# Side-chain replacements in an antibody Fv directed at argininosuccinate synthase

The target was argininosuccinate synthase from Actinomycetes: MNDHPVHAVVTFDEGVPVAVDGETLTVPEAVRELNFRAGVVRSSLGSVALRVARTAIRGGSGEVDITLLEGRVVGIVARSEESLYDFAS

The starting Fv, numbered sequentially along each chain, was: VH: QVQLVQSGAEVKKPGSSVKVSCKASGGTSSISILHWVRQAPGQGLEWMGEIFSAVGKTDYNQRFKGRVTITADESTSTAYMELSSLRSEDTAVYYCARGNLNDPLFAMDIWGQGTLVTVSS VL: DIVMTQTPLSLSVTPGQPASISCRSSQSLLDIFGFNNLHWYLQKPGQSPQLLIYEVSNRFSGVPDRFSGSGSGTDFTLKISRVEAEDVGVYYCMQSLQRPPTFGQGTKLEIK

All structures and outcomes described here were predicted by computation at the binding interface, and none was measured.

## Light-chain F35H

Light-chain F35, in CDR-L1, lay against S47 and R51 on a target helix. The F35H design was predicted to perform on par with the starting Fv, which remained the incumbent. Histidine kept the contact with target R51 and hydrogen-bonded to S47, suggesting that a smaller, polar ring could stand in for phenylalanine.

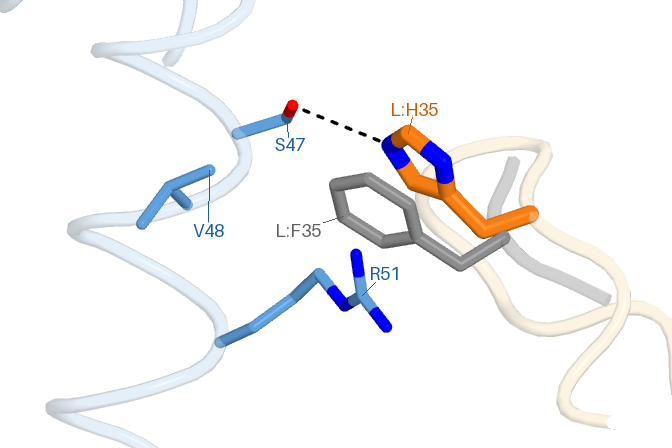
Light-chain F35H, with the old side chain in gray, the new one in orange and target S47, V48 and R51 in blue. Dashes in these pictures mark polar contacts in a single prediction; the text follows the consensus of the predictions, so the two can differ.

## Light-chain V56A

Light-chain V56, in CDR-L2, had no persistent contact with the target. V56A appeared to have no effect on modelled binding and was not retained. Alanine made no lasting contact either, so the lost methyl groups probably contributed little to recognition.

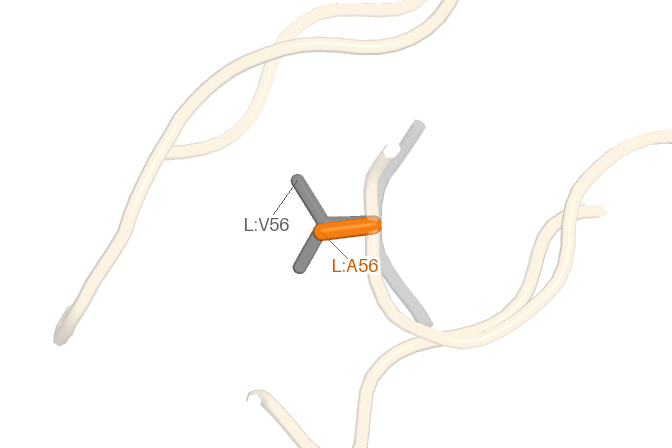
Light-chain V56A, with no target residue near enough to be drawn.

## Heavy-chain D59S

Heavy-chain D59, in CDR-H2, only grazed R58 in a target loop. D59S was evaluated for its predicted effect on binding, and the call was neutral, so aspartate stayed. Serine was just as peripheral, while heavy-chain K57 gained a hydrogen bond to the backbone of target A56. The negative charge apparently did little in this setting.

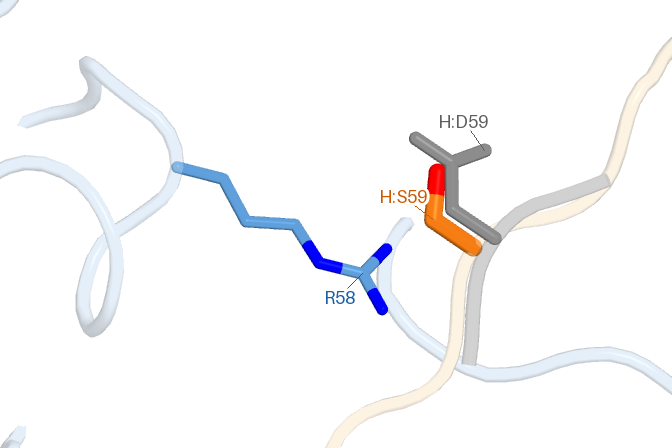
Heavy-chain D59S beside target R58.

## Heavy-chain E50F

Heavy-chain E50, in CDR-H2, formed a salt bridge with target R58. Grafting E50F onto the incumbent loosened its predicted grip, and the design was set aside. Phenylalanine merely brushed target T55, and heavy-chain K57 no longer rested against target R58. The likely cost was the exchange of a complementary charge for a bulky ring that found little surface to cover.

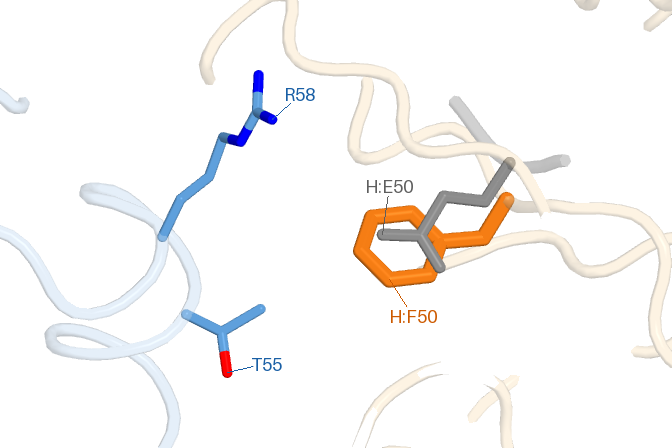
Heavy-chain E50F with target T55 and R58.

## Heavy-chain K57L

Heavy-chain K57, in CDR-H2, leaned on target R58 and hydrogen-bonded to it through its own backbone. K57L could be called neutral for predicted binding, and the incumbent stood. Leucine kept the packing without the hydrogen bond. Its hydrocarbon presumably substituted for the aliphatic stem of lysine, whose charge seemed dispensable.

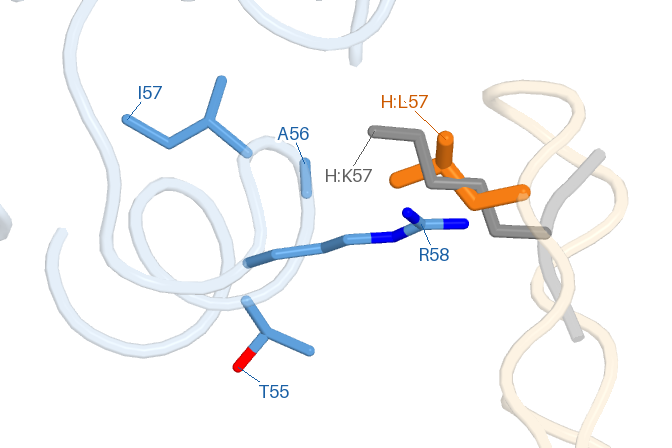
Heavy-chain K57L with target T55, A56, I57 and R58.

## Light-chain N37Y

Light-chain N37, in CDR-L1, made glancing contact with target R51. The N37Y design was predicted to perform worse than the incumbent and was dropped. Tyrosine pressed against that arginine, but light-chain D31 lost its salt bridge to it, and heavy-chain V55 lost its packing with target A56. The large ring may have crowded the site and shifted the fit across both chains.

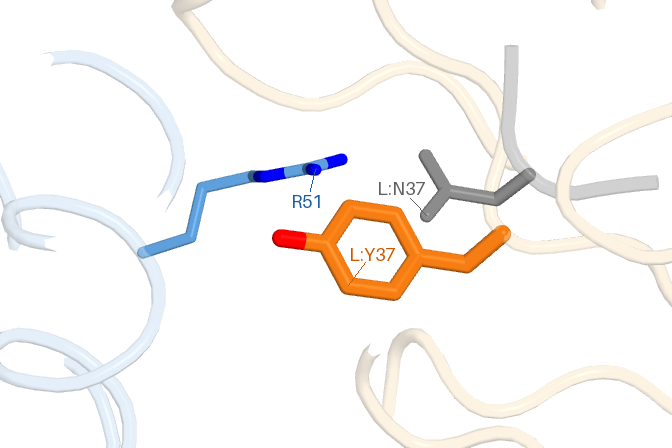
Light-chain N37Y beside target R51.

## Heavy-chain A54V

Heavy-chain A54, in CDR-H2, just reached I76 on a target strand. A54V appeared to leave computed binding unaltered, so alanine was kept. Valine's contact with the isoleucine was equally marginal, which suggested that the added nonpolar surface was not buried against the target.

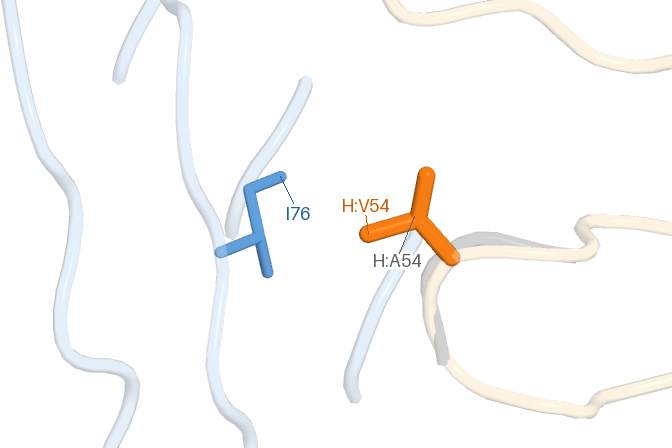
Heavy-chain A54V beside target I76.

## Heavy-chain K57R

The lysine at heavy-chain position 57, which lay along target R58 and bonded to it through the binder backbone, was next replaced by arginine. The call on predicted binding was favorable, and the K57R design became the incumbent.

Arginine stayed against target R58, despite their like charges, and hydrogen-bonded to the backbone of target T55. Heavy-chain D59 now met target R58 closely and formed a salt bridge, while the backbone of heavy-chain L105 bonded to target R51. The guanidinium group, a more versatile hydrogen-bond donor than anything lysine or leucine offered, probably helped organize this region, with the aspartate offsetting the repulsion.

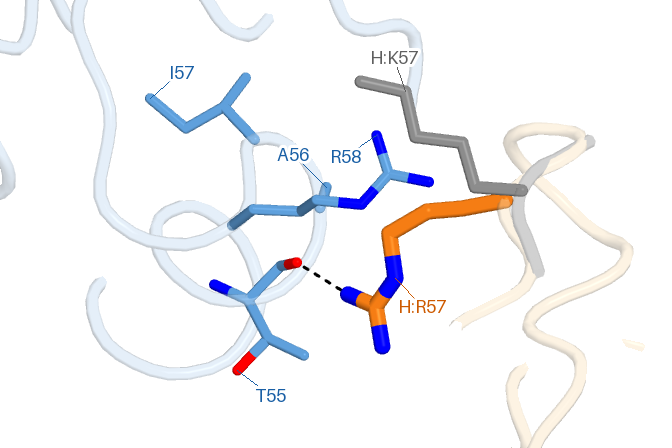
Heavy-chain K57R with target T55, A56, I57 and R58.

## Heavy-chain G99A

Heavy-chain G99, in CDR-H3, made no sustained contact with the target. Adding G99A to the incumbent improved its modelled grip, and the replacement was carried forward with K57R.

Alanine did not engage the target either. Heavy-chain R57 moved its hydrogen bond from the backbone of target T55 to that of A56, and heavy-chain L105 lost its bond to target R51. These shifts did not explain the gain. Alanine permits fewer backbone conformations than glycine and may have steadied the loop.

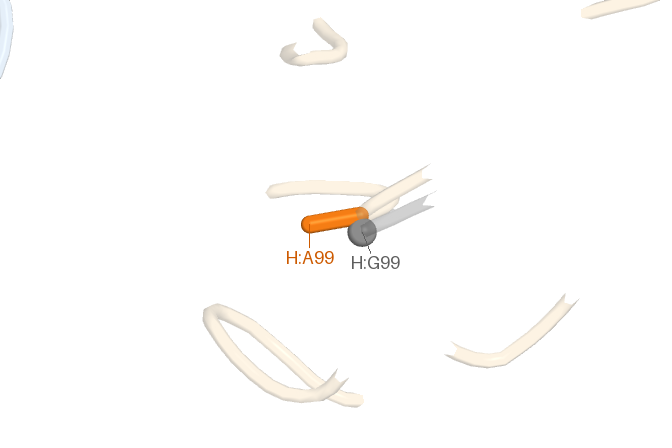
Heavy-chain G99A, with no target residue near enough to be drawn.

## Heavy-chain L105G

Heavy-chain L105, in CDR-H3, rested on V48 of the target helix. L105G emerged as a winner for predicted binding and joined K57R+G99A in the incumbent.

Glycine only skimmed target R51, and light-chain F35 took up contact with target V48. Target R51 also lost a salt bridge with light-chain D31 and a hydrogen bond with light-chain N37, so neither seemed essential. Removing leucine may have let the helix settle against the light-chain ring, although the contacts alone gave no clear explanation.

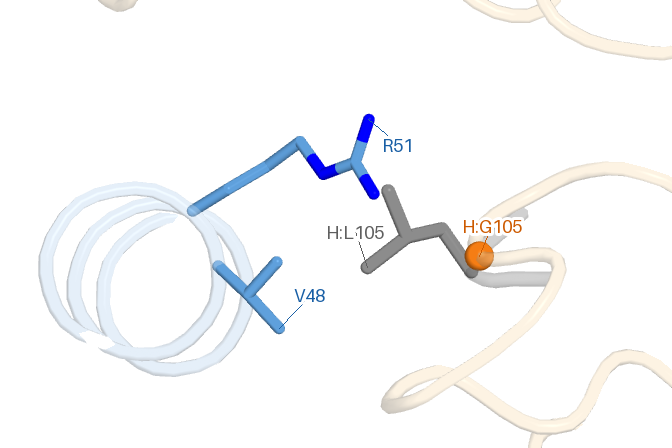
Heavy-chain L105G with target V48 and R51.

## Heavy-chain T58I

Heavy-chain T58, in CDR-H2, used its backbone to hydrogen-bond to target R58. The T58I design was predicted to perform about as well as the incumbent and was not adopted. Isoleucine preserved the bond, as was reasonable for an interaction that involved no threonine side-chain atom.

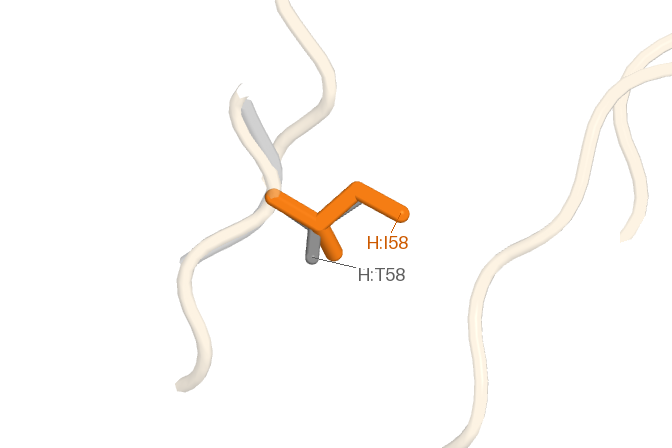
Heavy-chain T58I, with no target residue near enough to be drawn.

## Heavy-chain T58Y

The same threonine, with its main-chain bond to target R58, was then replaced by tyrosine. T58Y appeared to make no difference to modelled binding, and threonine remained. The bond survived again. Tolerance of both a branched and an aromatic replacement implied that this position contributed chiefly through its backbone.

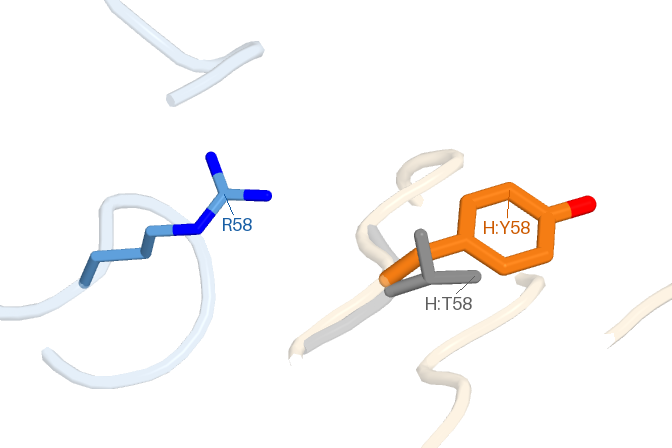
Heavy-chain T58Y beside target R58.

## Heavy-chain F106Q

Heavy-chain F106, in CDR-H3, spanned target R51 and T55, a helical turn apart. When F106Q was evaluated for predicted binding, the call was neutral, leaving the incumbent in place. Glutamine still lay against target R51 and hydrogen-bonded to T55. That polar interaction plausibly compensated for the lost aromatic surface.

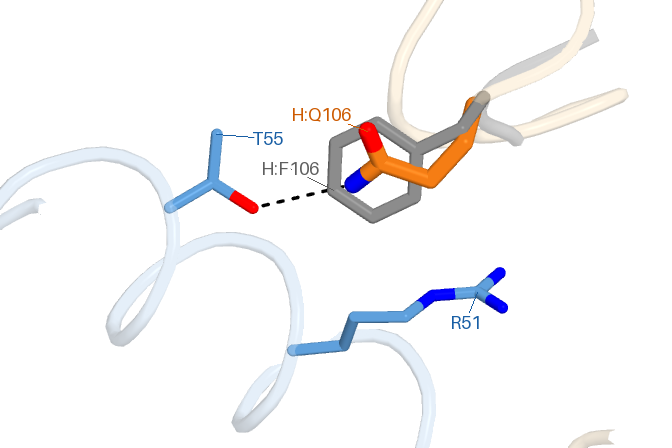
Heavy-chain F106Q with target R51 and T55.

## Heavy-chain I31N

Heavy-chain I31, in CDR-H1, nestled between V52 on the target helix and V73, V74, G75 and I76 on the target strand. Grafting I31N onto the incumbent weakened its computed grip, and isoleucine was retained. Asparagine hydrogen-bonded to the backbone of target V73 but gave up the broad packing. The bond probably could not repay the loss of buried hydrophobic surface.

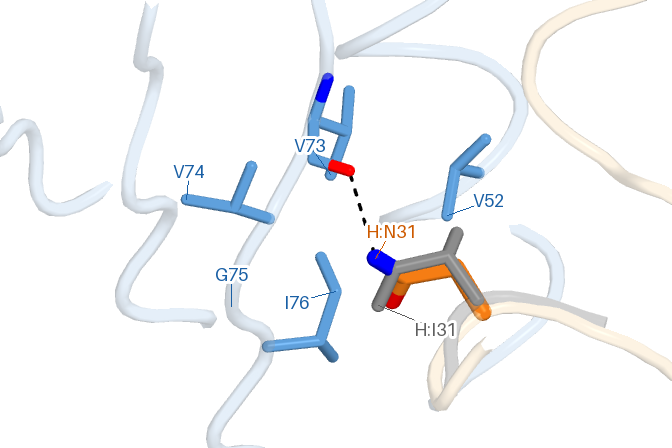
Heavy-chain I31N with target V52, V73, V74, G75 and I76.

## Heavy-chain I31T

Threonine next replaced the same isoleucine, which covered target V52 and the strand from V73 to I76. I31T counted as a loser for predicted binding and was discarded. Threonine kept close contact only with target V73. Heavy-chain S30 gained a hydrogen bond to the backbone of target V74, and heavy-chain L101 reached target T55, but these evidently fell short. The site seemed to need isoleucine's nonpolar bulk, since a smaller, polar side chain with the same branching did not suffice.

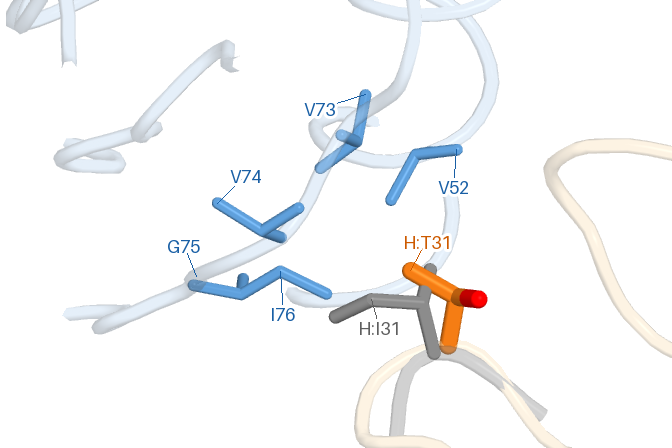
Heavy-chain I31T with target V52, V73, V74, G75 and I76.

## Heavy-chain F52L

Heavy-chain F52, in CDR-H2, covered target T55 and A56. The F52L design was predicted to perform on par with the incumbent and was not taken up. Leucine held target A56 but released T55, while heavy-chain A54 closed against target I76. A small redistribution of packing may have balanced the loss of the ring.

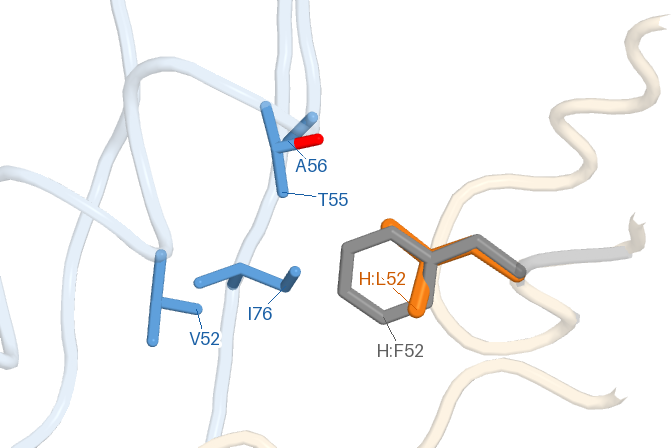
Heavy-chain F52L with target V52, T55, A56 and I76.

## Heavy-chain K57R+G99A+L105G

The best design carried heavy-chain K57R+G99A+L105G. It was predicted to bind far better than the starting Fv, and its interface was modelled with confidence.

Its sequence was: VH: QVQLVQSGAEVKKPGSSVKVSCKASGGTSSISILHWVRQAPGQGLEWMGEIFSAVGRTDYNQRFKGRVTITADESTSTAYMELSSLRSEDTAVYYCARANLNDPGFAMDIWGQGTLVTVSS VL: DIVMTQTPLSLSVTPGQPASISCRSSQSLLDIFGFNNLHWYLQKPGQSPQLLIYEVSNRFSGVPDRFSGSGSGTDFTLKISRVEAEDVGVYYCMQSLQRPPTFGQGTKLEIK

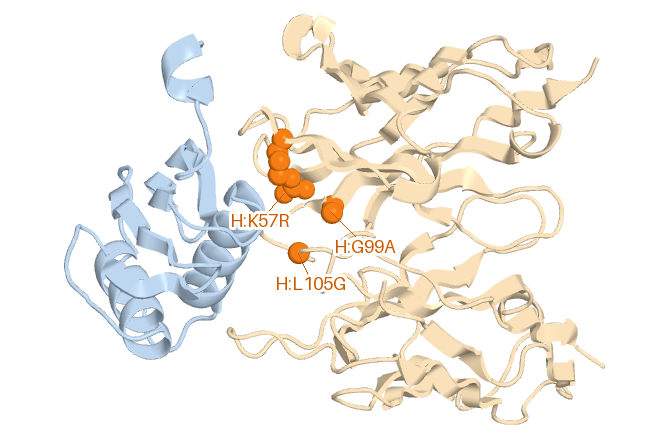
The whole final complex, with the target in pale blue, the binder in pale orange and the side chains that differ from the start as orange spheres.

## What the predictions favored

The predictions favored a substantial aliphatic side chain at heavy-chain position 31, bridging target V52 and the V73 to I76 strand. Around it, heavy-chain V55 and L101 supplied further nonpolar contact, and heavy-chain N102 bonded to the strand backbone, although these positions were never varied.

Near target T55 and R58, arginine was preferred at heavy-chain position 57, where it finally bonded to both the backbone and side chain of target T55. Heavy-chain D59 gave target R58 an acidic partner, and its neutral replacement by serine had been tested only before that bridge formed.

Along the target helix, ring contacts tolerated some change: histidine served at light-chain position 35, as did leucine at heavy-chain 52 and glutamine at heavy-chain 106. Light-chain F33 lay across target P17, V27, L50, R51 and R54, and light-chain E55 paired with target R51, both untested. In CDR-H3, alanine was favored at position 99 and glycine at 105, though neither made appreciable target contact.

The changes to avoid, on these predictions, were small polar residues at heavy-chain position 31 and bulky aromatic replacements at heavy-chain 50 and light-chain 37, beside the target's arginines.